# Swapping side chains on a nanobody against a DUF3168 protein

The target is a DUF3168 domain-containing protein from Eggerthellaceae.

Target sequence: MIPDVAGPAIARVHADLRELFARIGELAPGVPAPRVTLDLPASEPEPLHVFAWGTARDFGIAGLLSGNVCRITFHVWVTVVATASTPEDAARIANAYQAVALQVPLVDTQLGGAVEEIGAPQVKEADAWGDADGRRHAGYLLDFEAAVHVSASPEARDIIEEMTL

Starting nanobody, numbered sequentially along the chain: QVQLQESGGGLVQPGGSLRLSCAASGTNGLRGGSGWYRQAPGKERELVASISGDGDTYYAESVEGRFTISRDNVKNTLYLQMNSLKPEDTAMYYCRDTPRLSWGQGTQVTVSS

The predicted pose of the binder on its target:
């Protein structure tokens, strides 16, 4: 089996998010600091939350680089959720959380060496909802594409091809 | 899109039971925090029960002791066992994958004598 290349990348994205959001008073004045976790607590939605999660989704062989070196791509997902008393405030806070999370690939392009590169995220989902206790929520699912270079024996290459699409 | 599919709703008498299921298609569905919401006509959608990635659970006060949430990570399926059903439980029930910001299409539960 191919080693889990996504685990170290997810852990590093989480660490970067903690560092960036620790500076939120500087980066986005007036925006409440979120919790930054690898998992959601039982009570959902969690107020003022940024969540790095996911395992590799959609391993792809982007091509052979030279010899048996392959470029493998995968995805790291980050969900930001803001909670407020109005939908407008929840959206404003979620937008700020998205803007802060966008900085991960800018300040740590290789995730401390866990990847060859990580790119700017795509927004995969956006949502706004409320609950009966009057809280309003807004969130974004951010999809960061990352790439690693691996030495692939003929056996490993066959395994990689079976795992993709 | 259609990544979450609820089933198990229906018409039941007060005091009866139903078990809702939500199957995730695709990889990694329902692995993190997940839950069940419900929406009665003319009301806002409300959280009924949730389960964290670690398996910790939460229940709304109105259903605690009667409903049980569980998850099968092998089948990528979320369950809601509903016992001692009351007319007040009548609603459309929705599966939620919060990390993916995804909703199911809903399954109707009607509790009527």
């Amino acid at each position: 089996m191919i080693p889990d290349v996504a685990g170290p990348a997810i852990a590093r994205v989480h660490a970067d998010l903690r560092e960036l959001f620790a500076r939120i008073g500087e980066l986005a004045p007036g925006v409440p600091a979120p919790r930054v976790t690898l998992d959601l607590p039982a009570s959902e939605p969690e107020p003022l939350h940024v969540f790095a999660w996911g395992t590799a989704r959609d391993f792809g062989i982007a091509g052979l680089l030279s010899g048996n070196v392959c470029r493998i791509t995968f995805h790291v997902w980050v969900t930001v959720v803001a909670t407020a008393s109005t939908p407008e405030d929840a959206a404003r806070i979620a937008n700020a959380y998205q803007a802060v999370a966008l900085q991960v690939p800018l300040v740590d392009t290789q995730l401390g060496g866990a990847v060859e590169e990580i790119g700017a995220p795509q927004v995969k989902e956006a949502d706004a909802w409320g609950d009966a206790d009057g809280r309003r929520h807004a969130g974004y699912l951010l999809d960061f594409e990352a790439a690693v270079h691996v030495s692939a024996s003929p056996e490993a290459r066959d395994i990689i091809e079976e795992m993709t699409l | 899109q259609v990544q979450l599919q609820e089933s198990g709703g229906g018409l039941v008498q007060p005091g009866g039971s139903l078990r809702l299921s939500c199957a995730a298609s695709g990889t990694n569905g329902l692995r993190g925090g997940s839950g069940w919401y419900r929406q009665a006509p003319g009301k806002e959608r409300e959280l009924v029960a949730s389960i964290s990635g670690d398996g910790d659970t939460y229940y709304a006060e109105s259903v605690e002791g009667r409903f049980t949430i569980s998850r099968d990570n092998v089948k990528n399926t979320l369950y809601l066992q509903m016992n001692s059903l009351k007319p007040e439980d009548t609603a459309m029930y929705y599966c939620r994958d919060t990390p993916r910001l995804s909703w199911g299409q809903g399954t109707q539960v009607t509790v009527s004598s």

Every structure and binding effect described here is computed rather than measured.

## N28D + D54R + L101V

What happens when these swaps enter the starting binder? The predicted effect is strongly negative, with no reliable binding geometry. Originally, the binder's Asn28 in CDR1 hydrogen-bonds to target Thr55, and its Leu101 in CDR3 nestles among target residues including Thr79, Trp129 and Leu141. Shorter valine may underfill that site, outweighing any relief from removing binder Asp54 near the like-charged target Asp39.

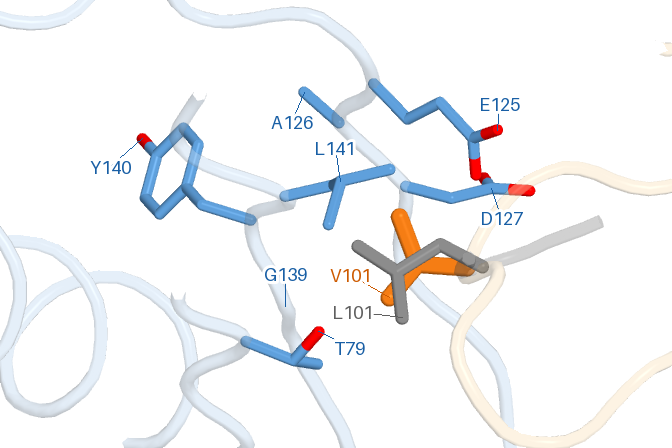
L101V near target Thr79, Tyr140 and Leu141, with the old side chain gray, the new one orange and target residues blue. Dashes in these pictures mark polar contacts in a single prediction; only those that persist from model to model count as bonds in the text.

## N28L + S52R

How do leucine in CDR1 and arginine in CDR2 fare? They bring a large predicted loss, and the binder cannot be placed with confidence. Leucine cannot make Asn28's side-chain hydrogen bond, while arginine may crowd target Pro41 and Ala42, where small Ser52 rests.

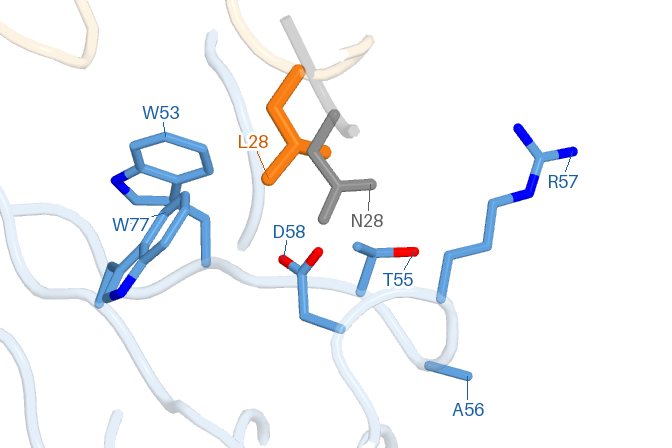
N28L near target Trp53, Thr55 and Trp77.

## G33E + R96E + P99A

Do two glutamates and an alanine help? They are expected to hurt badly, leaving no dependable model. The binder's Arg96 forms a salt bridge with target Asp127, which glutamate would probably repel. Alanine offers less surface than Pro99 to target Phe51 and Trp53, and Glu33 adds negative charge near target Asp39.

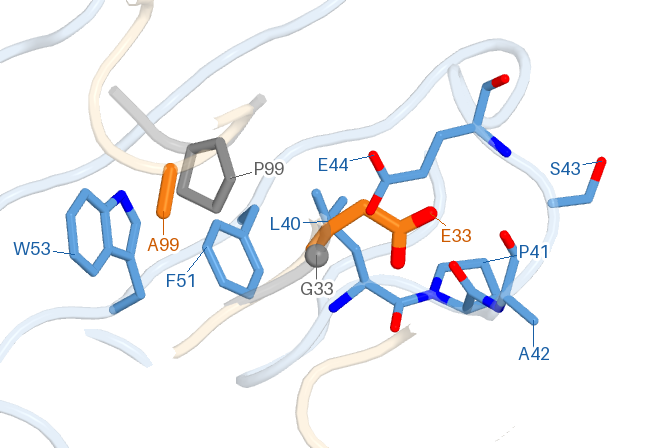
P99A and G33E, overlaid on the earlier pose, near target Leu40, Phe51 and Trp53.

## S34I + G53R + P99G

What follows from enlarging two residues and shrinking another? The predicted effect is negative. The binder's Arg53 forms a salt bridge with target Asp39, and Ile34 makes no lasting contact. Gly99 keeps proline's backbone hydrogen bond to target Thr79 but loses its contacts with Phe51 and Trp53. The binder repositions, gaining contacts around target Ser43 while losing salt bridges to target Asp127 and Arg136.

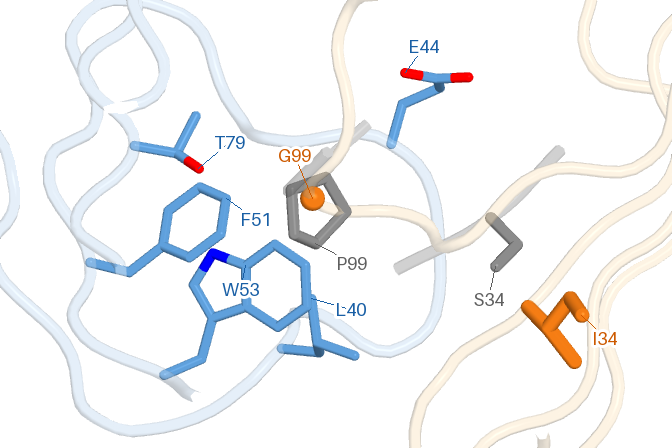
P99G and S34I with target Leu40, Phe51, Trp53 and Thr79.

## D54P + T57P + R96S

What about two CDR2 prolines and a CDR3 serine? The predicted loss is large, and the binding arrangement becomes uncertain. Serine cannot reproduce Arg96's salt bridge and is probably too short to lie against target Trp129. The prolines may also distort CDR2.

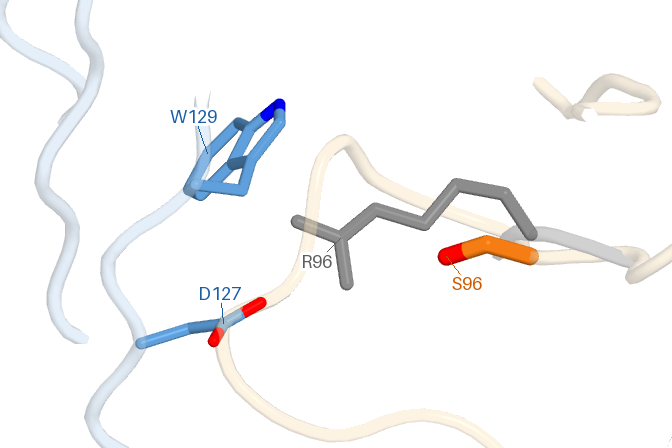
R96S, overlaid on the earlier pose, beside target Asp127 and Trp129.

## G33A + S34A + G53Y

Do two alanines and a tyrosine make a difference? The predicted effect is neutral. The binder's Ala33 gains contact with target Leu40, while Ala34 stays off the interface. Tyr53 only grazes the target, losing glycine's backbone hydrogen bond to Asp39. These changes may cancel, and the starting design remains the running best.

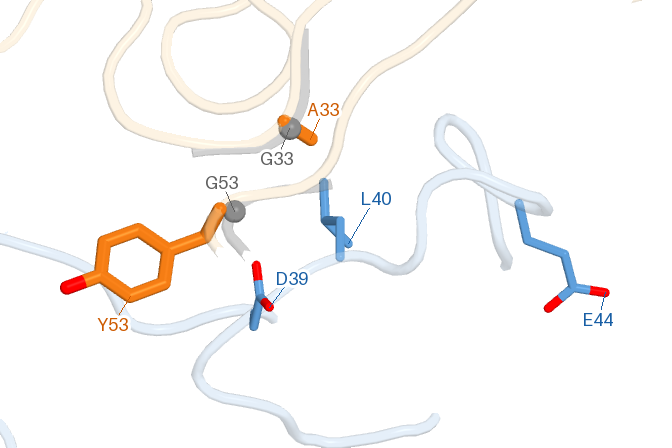
G33A and G53Y near target Asp39, Leu40 and Glu44.

## S52N + D56E + R100Q

How does this set of polar swaps fare? It yields a predicted gain and becomes the running best, so all three carry forward. The binder's Asn52 keeps contact with target Ala42 but not Pro41, and Glu56 remains peripheral. Gln100 lies against target Trp53 and Trp77, as arginine did. A neutral side chain may suit those rings, but the contacts do not explain the gain.

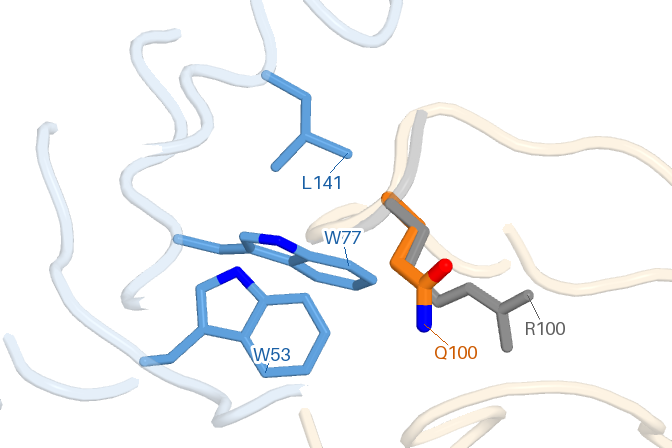
R100Q beside target Trp53, Trp77 and Leu141.

## Y58Q + R96F

What if a ring leaves CDR2 and another enters CDR3? Predicted binding is about unchanged, so neither swap is kept. Binder position 58 has no stable contact immediately before or after. Phe96 gives up the salt bridge but still meets target Trp129. The binder shifts, losing Trp103's hydrogen bond to target Asp127 and gaining one from Ser102 to target Lys124. The salt bridge thus appears dispensable in this arrangement.

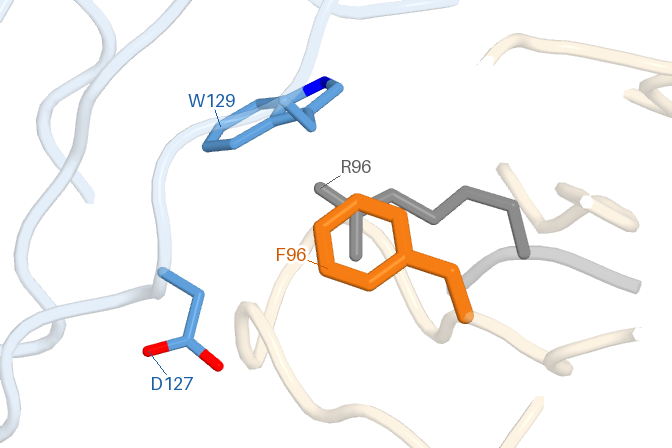
R96F beside target Asp127 and Trp129.

## Y58I + L101Y

What do isoleucine and tyrosine do here? They are expected to hurt considerably, and no trustworthy complex emerges. Since binder position 58 tolerated glutamine, suspicion falls on Tyr101, whose ring may be too bulky for leucine's site among target Thr79, Trp129 and Tyr140.

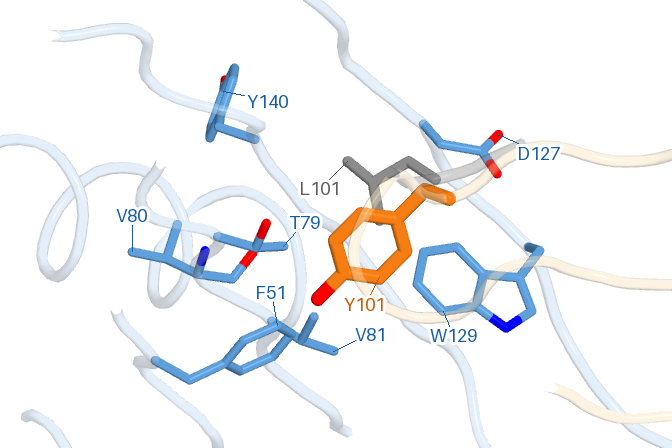
L101Y, overlaid on the earlier pose, near target Thr79, Trp129 and Tyr140.

## T27K + T57L + L101N

How does a swap in each CDR play out? The predicted effect is sharply negative, with the binder's placement unresolved. Asn101 is close to leucine in size, but burying its polar amide could be costly. Lys27 may also disturb the binder's contacts with target Thr55 and Trp77, whereas the replaced Thr57 had no consistent contact to lose.

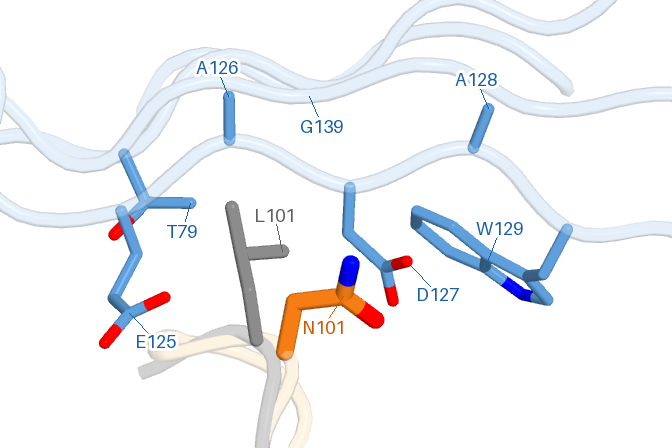
L101N, overlaid on the earlier pose, near target Thr79, Asp127 and Trp129.

## N28F + N52S + Q100R

What comes of restoring two original residues and adding phenylalanine? A large predicted loss results, without a credible docking arrangement. The binder's Ser52 and Arg100 were compatible with the starting complex, which points toward Phe28. Its ring may not fit where asparagine skims target Trp53, Gly54 and Thr55, though the reversions could contribute.

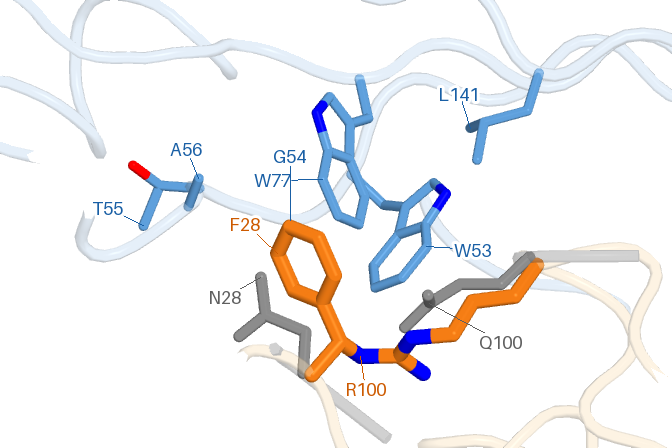
N28F and Q100R, overlaid on the earlier pose, near target Trp53, Thr55 and Trp77.

## G32I + P99Q + L101D

Does a more polar CDR3 suit the target when paired with isoleucine in CDR1? The variant is expected to hurt greatly, and its geometry is unreliable. The binder's Asp101 would bring charge into leucine's site near acidic target Glu125, and Gln99 removes the proline ring from target Phe51 and Trp53. Ile32 might also restrict CDR1.

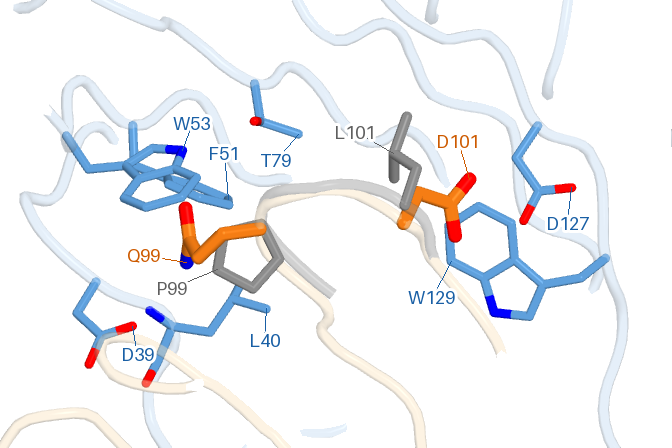
L101D and P99Q, overlaid on the earlier pose, near target Phe51, Trp53 and Trp129.

## G32R + N52Y

What do larger side chains at these positions bring? The predicted loss is large. Yet the binder's Arg32 gains a hydrogen bond to the backbone of target Leu40, and Tyr52 extends beyond target Ala42 to Ser43 and Glu44. These contacts do not explain the result, a reminder that touching more of the target need not improve a design.

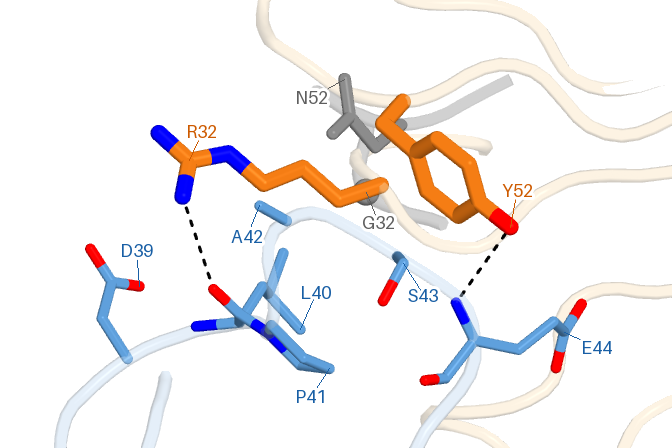
N52Y and G32R near target Leu40, Ala42 and Glu44, with the old binder overlaid on the new pose.

## G33R + L101S

How does arginine in CDR1 combine with serine in CDR3? The predicted effect is heavily negative, with no convincing placement. Small, polar Ser101 would probably leave much of leucine's site empty. Arg33 replaces a glycine that only brushes target Leu40, and its own effect cannot be separated here.

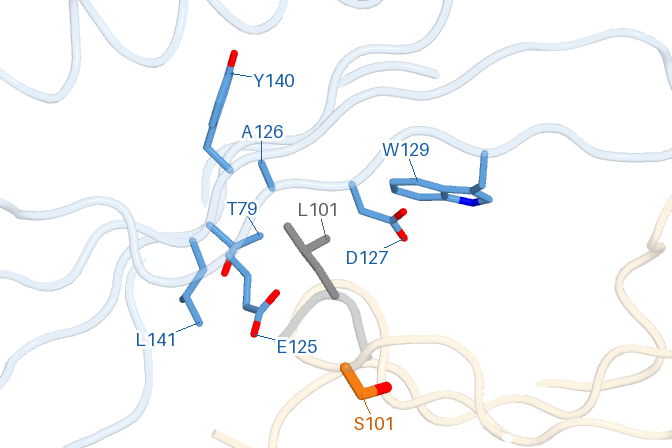
L101S, overlaid on the earlier pose, near target Thr79, Trp129 and Leu141.

## G53R + T98G + Q100R

Do two arginines and a glycine improve matters? They are expected to hurt. The binder shifts, with Arg53 hydrogen-bonding to the target backbone at Leu40 and Ala42, and Arg100 reaching target Leu141 as well as Trp53 and Trp77. Gly98, however, loses threonine's contact with target Leu40, and binder Leu101 loses touch with target Glu125. Those lost contacts may matter more.

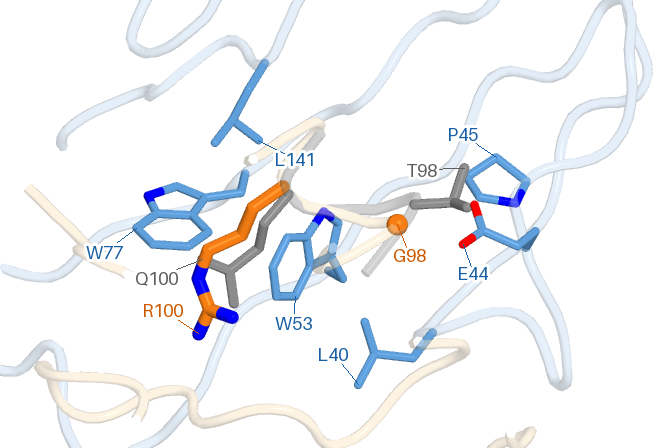
Q100R and T98G with target Leu40, Trp53, Trp77 and Leu141.

## G33R + T98L

What happens when that CDR1 arginine is paired with leucine in CDR3? The predicted effect is positive, and both swaps join the running best. The binder's Arg33 lies along target Leu40 and hydrogen-bonds to the backbone of Pro41 and Glu44. Leu98 keeps threonine's contact with Leu40 and also reaches target Trp129, which binder Arg96 no longer contacts.

Arginine suits exposed backbone carbonyls and leucine suits nonpolar neighbors, so either could contribute. The result also suggests that Ser101 drove the predicted loss with G33R + L101S.

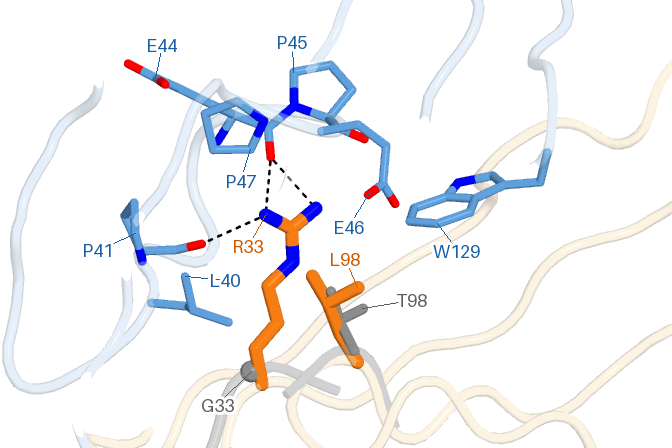
G33R and T98L with target Leu40, Pro41, Glu44 and Trp129.

## S50M + E56Y + P99L

How do bulkier hydrophobic residues fare? They give a large predicted loss and no well-defined complex. Methionine cannot replace the hydrogen bond from binder Ser50's hydroxyl to the backbone of target Ala42. Leu99 lacks proline's ring, which may shape CDR3 against target Phe51 and Trp53. Tyr56 occupies a position with little previous contact.

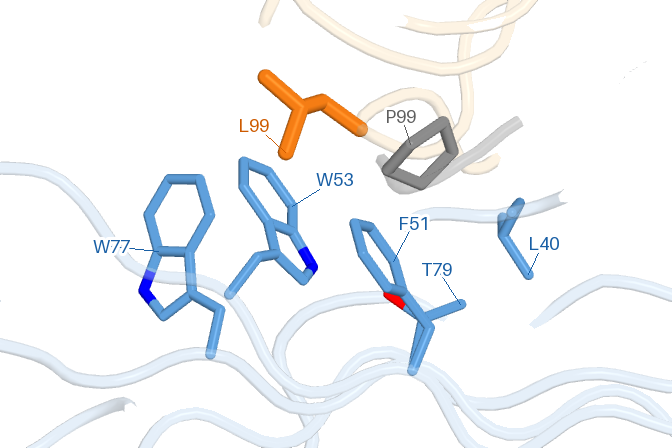
P99L, overlaid on the earlier pose, near target Phe51, Trp53 and Thr79.

## What the predictions favor

The best design overall carries G33R + S52N + D56E + T98L + R100Q. Its predicted gain over the start is large, and its modelled interface is moderately confident.

Final sequence: QVQLQESGGGLVQPGGSLRLSCAASGTNGLRGRSGWYRQAPGKERELVASINGDGETYYAESVEGRFTISRDNVKNTLYLQMNSLKPEDTAMYYCRDLPQLSWGQGTQVTVSS

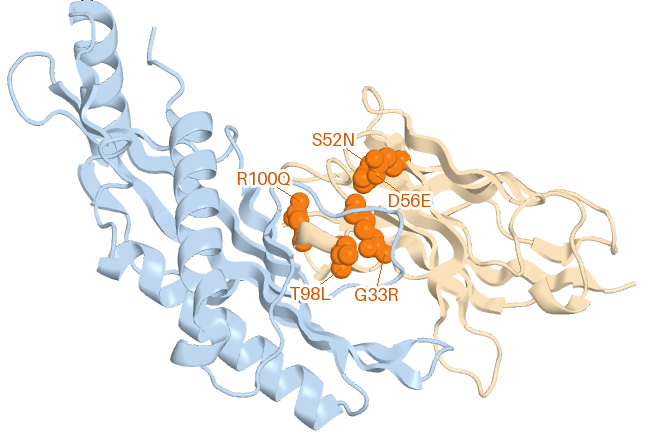
The final complex, with the target pale blue, the binder pale orange and side chains that differ from the start as orange spheres.

The predictions favor a nonpolar CDR3 core against the target's strands. Binder Leu101 sits among target Thr79, Trp129, Tyr140 and Leu141, Pro99 meets Phe51 and Trp53, and Leu98 spans Leu40 and Trp129. Around this core, binder Gln100 rests on target Trp53 and Trp77, while Arg96 and framework Trp103 engage target Asp127. Phenylalanine also appears tolerable at binder position 96.

Along the target's loop from Leu40 to Glu44, the models favor hydrogen-bond donors that reach the backbone: binder Arg33, Ser50 and Asn52. Binder Asn28 adds a hydrogen bond to target Thr55.

The predictions argue against replacing binder Leu101, Pro99 or Asn28, putting large residues at position 52, or stripping the side chain from position 98. Every such variant brought a predicted loss, although each carried other swaps, so these preferences remain inferences.